# Substitutions in a nanobody against ribosyldihydronicotinamide dehydrogenase

Target, bacterial ribosyldihydronicotinamide dehydrogenase (quinone): MPAIMKGWFDRVYANGFAYGVGEHNDHHWGDRYGEGTLAGKRAMLVVTTGGWESHYAPRGINGPIDDLLFPIQHGMLFYPGFSVLPPLVLYRVQKPAQERFVGWCAALAQRLDRLAQDQPIAFRRQNGGEYVIPALTLREDLAEGERGFGVHVAR

Starting nanobody, numbered sequentially rather than by an antibody scheme: QVQLVESGGGMVQPGGSLRLSCAASGFTFSKNGMSWVRRAPGKGPEWVSTISEGSGTTSYADSVKGRFTISRDNAKNTLYLQMNSLKPEDTALYYCTALVKDEDSPLGTYVLYWGQGTQVTVSS

A model of the two together, with the target as the first chain:
């Protein structure tokens, strides 16, 4: 994550606003991951990369794009209550910079035209019964045999 | 892997017509929106037209409204641009683009893909 964006999150997300909200008990561990102050708001990442799509493939040298985005999508956006929409990733392509820019603008316009109909990323809600409280580990019968960030997305 | 291959470009006189095609593969064509973008010599690139998944919604740049028609054939995985009443200023390299939702991504990530382009030249 770019340093200036991290600095913005560190300064804006305060206790009592972005975290430290809601009750803690045997069935609820604060208003987080699907609840909280930003509930009812939507967020979407638009990402440009310096590399080609293959560099971010499952065996790509930079690591899978979905794993790289997950801490922002889940840990920074979903955590305080945002509904998080599917991201738009704009990989480097072998096109002149002006052509890339126009294509990116067209892609963004298309993405925005879908916002009303888009379904949020199906992140598992912390307090929805899928996590053991207070350990916050995923129930053993969900995503059996799977590991990593993807287990926190339903289906 | 996603591939977009344009064809149907060529030379035509002012007032003429051409039909561009874009053959698509490597994704579920009917579920994704498609666009045409062009780059004219000595000018910056320009968005031309967009068509939604399922062909429900089309949009056009003001410079081509009434002359160009975007369409798709979901059975043939092909995008079309019918260009009528062509003008010298329509001379450009025309690209097909697709905004594709990655079906293997648990995040539902959208990625933009490009064809290589097909040249249209309008001159007497």

All structures and binding outcomes here were computed predictions of the interface and its quality, and none was checked by experiment.

## The CDR3 loop and its surroundings

Step 1. Binding was evaluated for K31N with T109I, which were predicted to hurt it greatly. In CDR3, binder Thr109 had hydrogen-bonded to target Asp66 and rested against Pro87 and Val89. Isoleucine, which lacks the hydroxyl, met target Trp8 and Ile72 in a shifted pose, and binder Tyr110 lost hold of target Arg114. Position 31 in CDR1 had little contact before or after. The starting design remained the template.

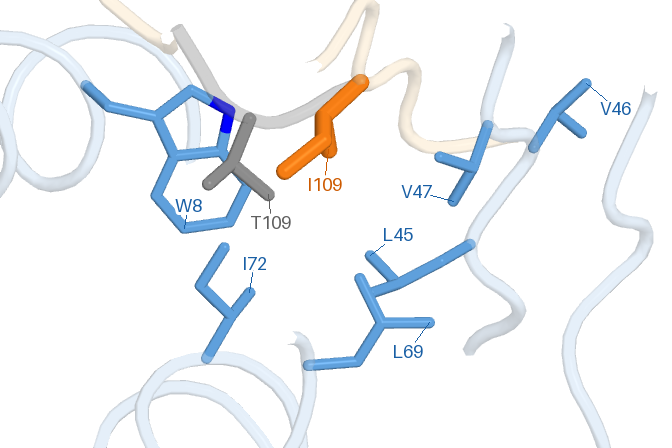
T109I with the old binder laid onto the new pose, showing the old side chain in gray, the new in orange, and target residues including Trp8 and Ile72 in blue. Only one of the repeated predictions is pictured each time, with dashes for its possible hydrogen bonds; the text follows the consensus of the predictions, so the two can differ.

Step 2. If tested, S35D, G108L and L112I together were expected to come out far behind the template. Binder Leu112 had fitted among target Leu90, Gly103, Trp104 and Ala107, whereas isoleucine reached only Ala107. Binder Asp35 kept the hydrogen bond to target Gln110, and Leu108 leaned on target Pro86. A poor fit of the β-branched isoleucine was plausible, though not isolated.

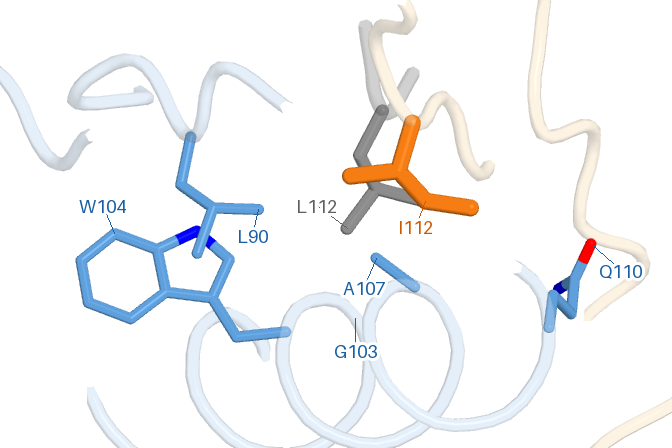
L112I beside target Leu90, Gly103, Trp104 and Ala107.

Step 3. My read on L107D, G108F and Y110Q was a probable large loss in predicted affinity. Binder Leu107 had touched target Pro87, Ile121 and Phe123, while Tyr110 lay against target Pro86, Leu88 and Arg111 and hydrogen-bonded to Arg114 and Asp118. The variant could not be placed reliably, so no new contacts were available to apportion the loss.

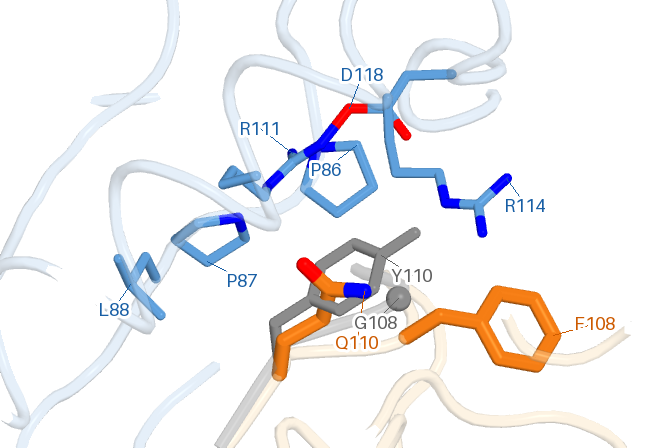
Y110Q and G108F with target Pro86, Leu88, Arg111, Arg114 and Asp118.

Step 4. The combined S35F, G108I and V111A change hurt modelled binding badly. It removed the CDR1 hydroxyl that had bonded to target Gln110, replaced a flexible loop glycine and shortened the side chain resting on target Tyr91. No dependable pose emerged, and any of the three could have contributed.

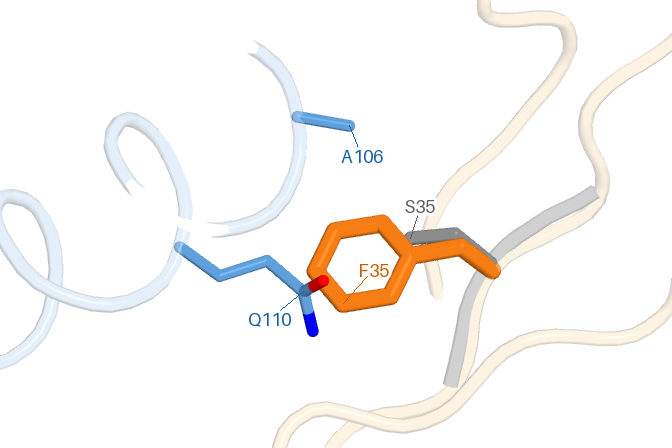
S35F laid onto the template's pose, near target Ala106 and Gln110.

Step 5. There was reason to expect that Y110G made binding much weaker. The backbone of binder Tyr110 had paired with target Pro87 and Val89. Glycine could in principle keep those bonds, yet the complex had no settled arrangement, suggesting that the side chain helped hold the loop in place.

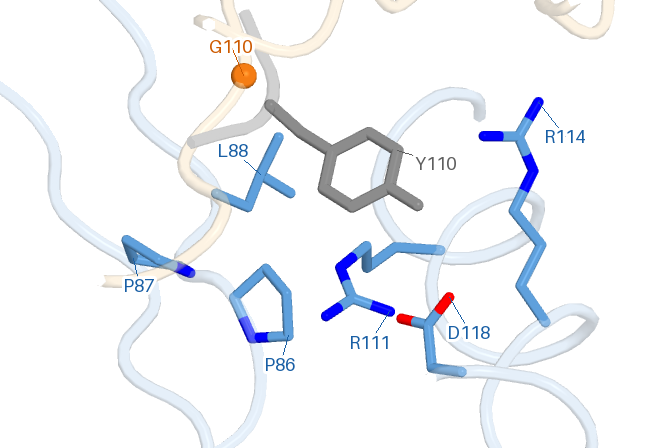
Y110G laid onto the template's pose, with target Pro86, Pro87, Leu88 and Asp118.

Step 6. With Y110P, binding was expected to decrease sharply relative to the template. Again no trustworthy pose was found. Proline lacks both the aromatic ring and a backbone NH, so it probably compromised the pairing with the target strand as well as the packing.

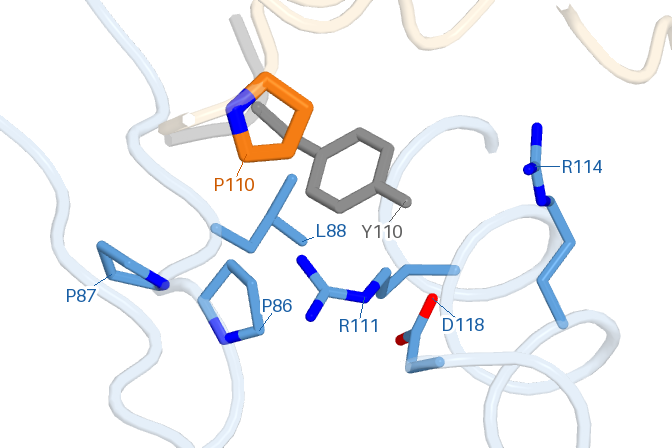
Y110P with target Pro87, Leu88, Arg111 and Asp118.

Step 7. Binding was evaluated for S105P, G108E and V111I, which together hurt it severely in the prediction. Proline removed the binder hydroxyl that had bonded to target Asp66, glutamate put a charge on the loop, and isoleucine added bulk where valine had met target Tyr91. With no credible pose, these effects could not be separated.

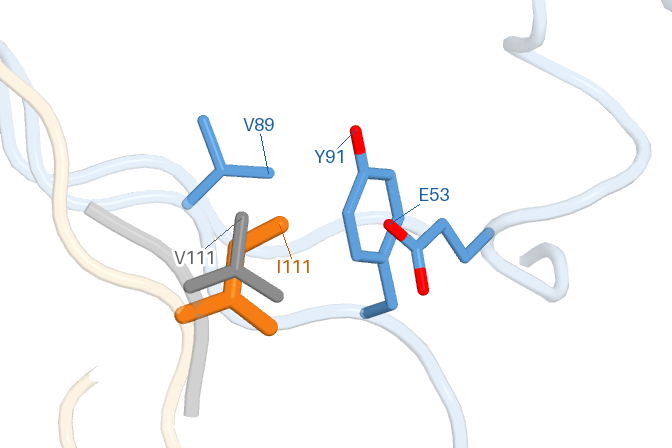
V111I laid onto the template's pose, near target Glu53, Val89 and Tyr91.

## CDR3 between target Asp66 and the strand

Step 8. If tested, L107N was expected to come out ahead of the template. Binder Leu107 had pressed a nonpolar side chain against target Asp66. Asparagine hydrogen-bonded to that residue and still touched target Ile121, although it gave up Pro87 and Phe123. A polar partner for the aspartate apparently outweighed the lost packing. L107N was carried forward into the template.

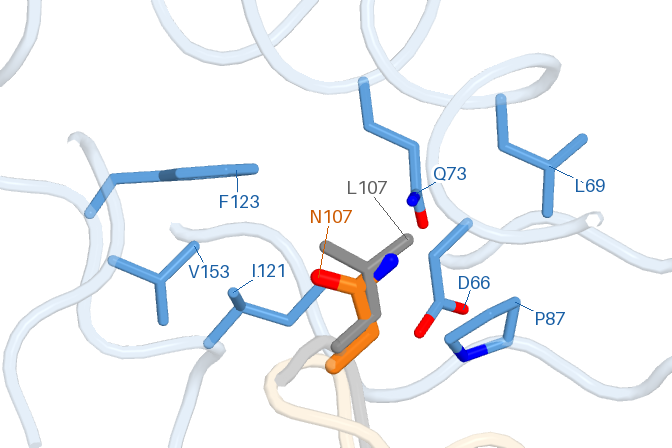
L107N among target Asp66, Gln73, Pro87, Ile121 and Phe123.

Step 9. My read on Y110A was a probable steep drop in computed affinity. Binder Ala110 kept the backbone bonds to target Pro87 and Val89 but lost all of tyrosine's side-chain contacts. The salt bridge from framework Arg39 to target Glu99 also disappeared. Backbone pairing alone seemed insufficient at this position.

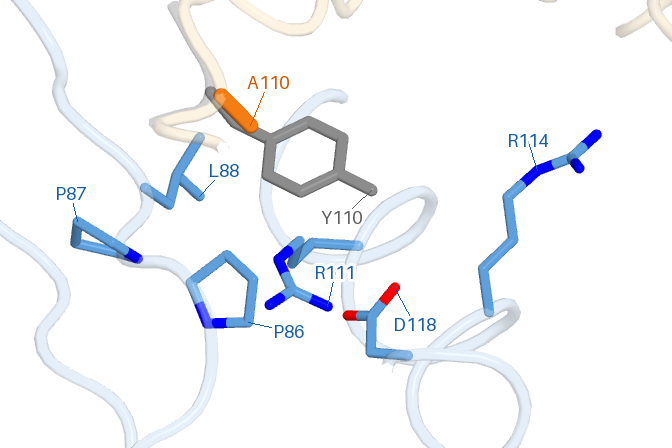
Y110A with target Pro86, Leu88, Arg111, Arg114 and Asp118.

Step 10. The P106Y, T109V and Y110T change hurt predicted binding greatly. Binder Tyr106 gained hydrogen bonds to target Asp66 and Asp67 and spread over Phe70, Phe149 and Gly150. However, binder Val109 could not bond to target Asp66, and the side chain of Thr110 reached only target Leu88. Those losses may have masked any benefit at position 106.

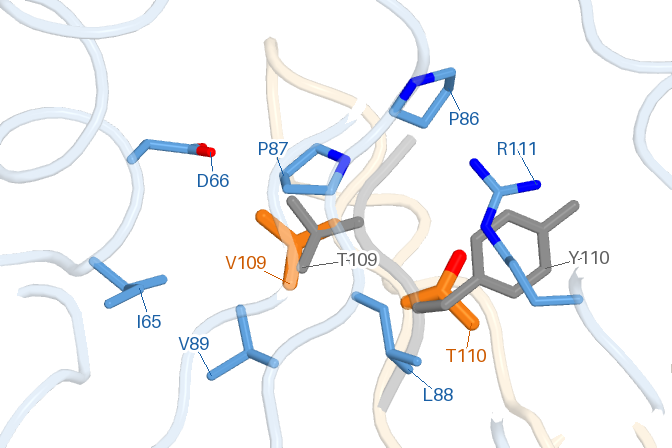
Y110T and T109V near target Asp66, Pro87, Leu88 and Val89.

Step 11. There was reason to expect that N107L with T109I made binding far weaker. Both substitutions removed hydrogen-bonding partners of target Asp66, and no reliable pose remained. The variant differed from the starting design only by T109I, which supported a role for binder Thr109 in seating the loop.

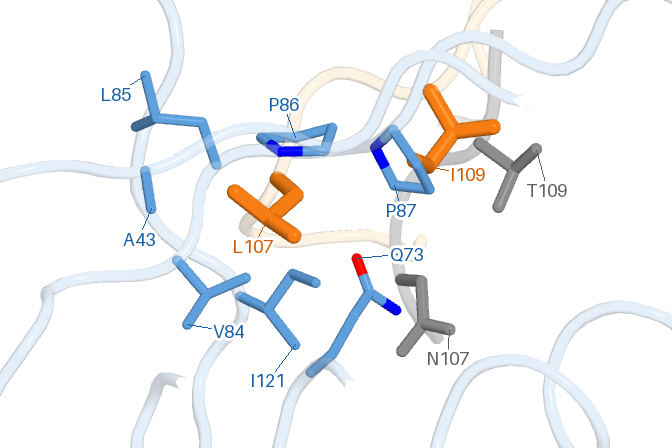
N107L and T109I laid onto the template's pose, near target Gln73, Pro86, Pro87 and Ile121.

Step 12. With L99I and Y110D, binding was expected to decrease relative to the template. Binder Asp110 formed salt bridges with target Arg111 and Arg114 but lost Pro86 and Asp118. Binder Ile99 traded target Gln110 for Leu88, and Asn107 lost its bond to target Asp66. Charge pairing may have partly compensated for the missing ring.

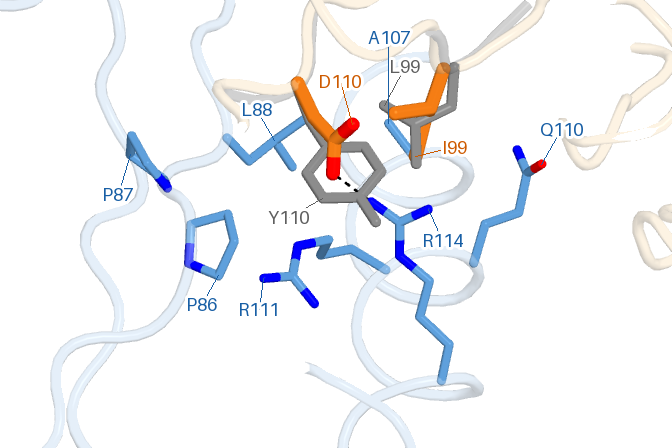
Y110D and L99I with target Leu88, Ala107, Arg111 and Arg114.

Step 13. Binding was evaluated for P106W, Y110I and L112W, which were computed to hurt it heavily. Binder Trp106 covered the target patch around Phe149, but Ile110 kept only its backbone pairing and contact with target Arg111. Binder Trp112 no longer met target Trp104. The pose shifted and framework Arg39 lost its salt bridge, perhaps because the reshaped loop sat differently.

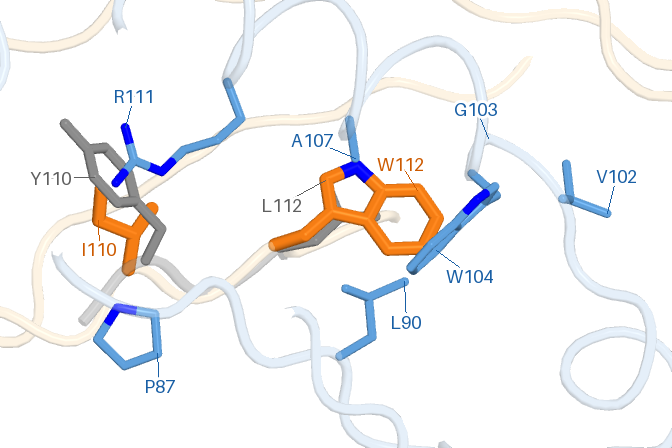
Y110I and L112W with target Leu90, Gly103, Trp104, Ala107 and Arg111.

## The CDR3 tip, the strand edge and target Gln110

Step 14. If tested, M34T with P106Y was expected to finish ahead of the template. Binder Pro106 had touched only target Val153. Tyrosine kept that contact, added target Phe149 and Gly150, and hydrogen-bonded to Asp66 and Asp67, a mixed surface suited to a ring with a polar tip. CDR1 position 34 merely grazed target Gln110 either way, so Tyr106 was the likelier contributor, though it was not tested alone. Both substitutions entered the template.

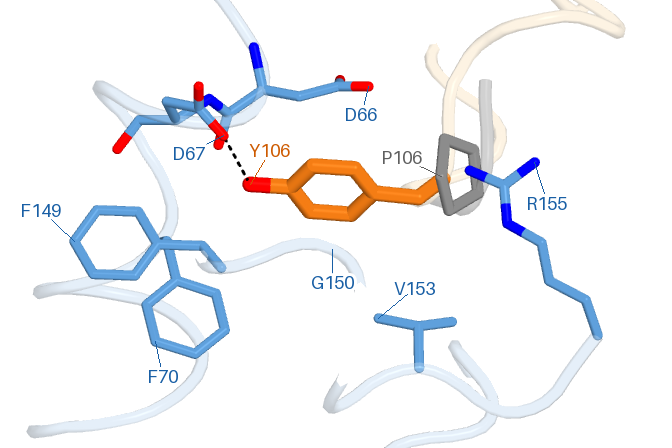
P106Y among target Asp66, Asp67, Phe149, Gly150 and Val153.

Step 15. My read on D104S, Y110T and V111T was a probable loss in predicted affinity. Binder Thr110 gave up target Pro86, Arg111, Arg114 and Asp118. Binder Thr111 added a hydrogen bond to the backbone of target Val89, apparently too little to compensate. Neither residue at binder position 104 made lasting contact.

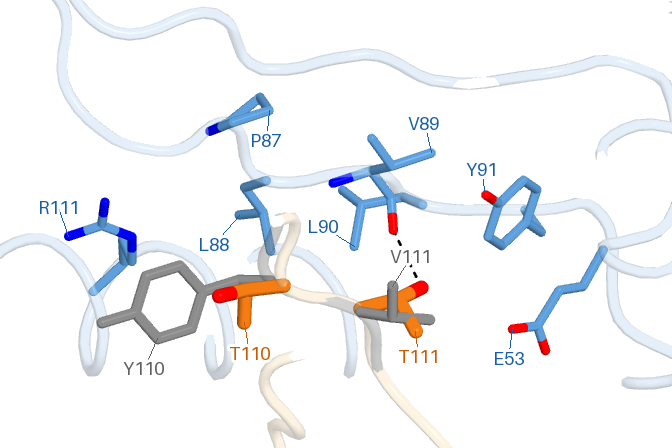
Y110T and V111T along target Pro87, Leu88, Val89 and Tyr91.

Step 16. The Y110T and V111T change, this time without D104S, hurt modelled binding severely. Tyrosine's contacts were lost as before, and binder Thr111 rested on target Tyr91 without bonding to Val89. The comparison suggested that D104S had softened the previous loss, but no direct contact explained how.

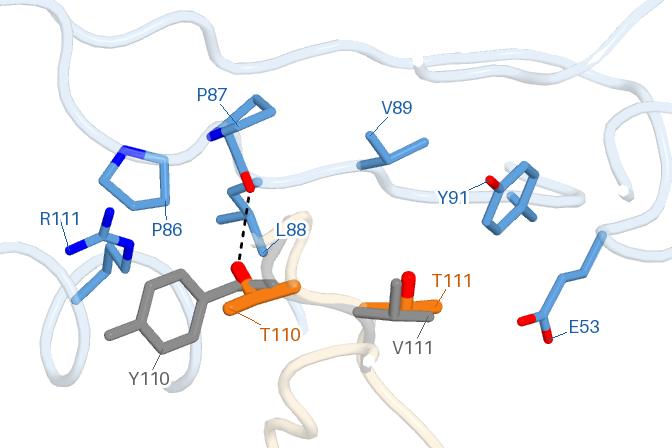
Y110T and V111T with target Pro86, Leu88, Val89, Tyr91 and Arg111.

Step 17. There was reason to expect that K31I, T50S and V111T made binding stronger. With Tyr110 intact beside it, binder Thr111 kept valine's contact with target Tyr91 and bonded to the Val89 backbone, as its similar shape and added hydroxyl allowed. Binder Ile31 had no stable contact, and CDR2 Ser50 eased away from target Gln110, which gained a bond to the backbone of binder Thr34. The new hydrogen bonds were a plausible cause, but credit could not be divided. All three substitutions joined the template.

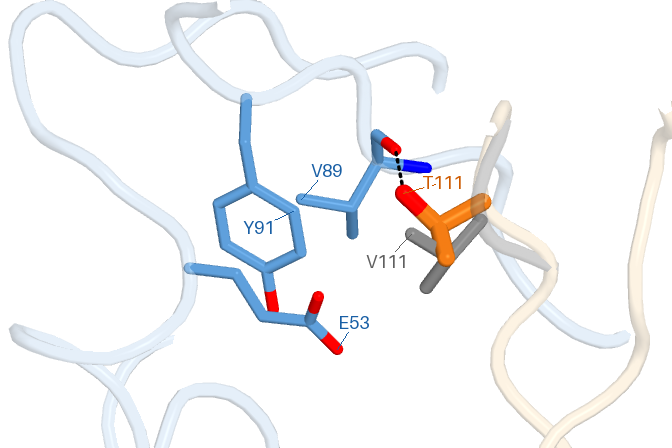
V111T beside target Glu53, Val89 and Tyr91.

Step 18. With the reversions T34M, Y106P and T111V, binding was expected to decrease relative to the template. Binder Met34 kept the backbone bond to target Gln110, but Pro106 retained only target Val153, and Val111 lost the bond to target Val89. Binder Asn107 also let go of target Gln73 and Pro87. This pointed to a contribution from Tyr106, Thr111 or both, and the reversions were not kept.

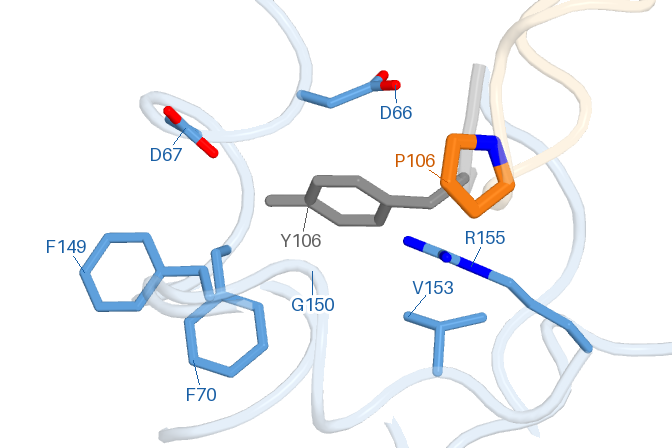
Y106P with target Asp66, Asp67, Phe149, Gly150 and Val153.

## The whole interface

The best design was the template from step 17, carrying K31I, M34T, T50S, P106Y, L107N and V111T. It was predicted to bind far better than the start, with a confidently modelled interface.

Final nanobody: QVQLVESGGGMVQPGGSLRLSCAASGFTFSINGTSWVRRAPGKGPEWVSSISEGSGTTSYADSVKGRFTISRDNAKNTLYLQMNSLKPEDTALYYCTALVKDEDSYNGTYTLYWGQGTQVTVSS

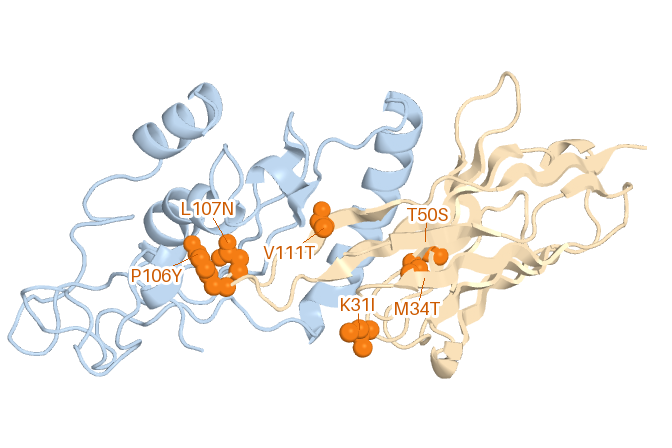
The final complex, with the target in pale blue, the binder in pale orange and the side chains that differ from the start as orange spheres.

The predictions favored a CDR3 paired with the backbone of target Pro87 and Val89 and anchored by binder Tyr110, whose side chain lay against target Leu88 and Arg111 and bonded to Asp118. Every variant that replaced this tyrosine fell behind. Around target Asp66, they favored neutral hydrogen-bond donors at binder Ser105, Asn107 and Thr109, together with an aromatic Tyr106 reaching target Asp67 and Phe149. The best design also had a small hydroxyl-bearing residue at 111 and leucine at 112 against the target helix.

Outside the loop, that design retained the bond from binder Ser35 to target Gln110, salt bridges from binder Arg39 and Glu53 to target Glu99 and Arg114 respectively, and framework packing by Val37, Pro45 and Trp114. None of these was probed alone.

The predictions argued against removing the binder's ring at 110 or its hydroxyl at 109. Replacements of binder Ser35, Ser105, Gly108 and Leu112 appeared only in losing combinations, so the case for keeping those residues was less direct.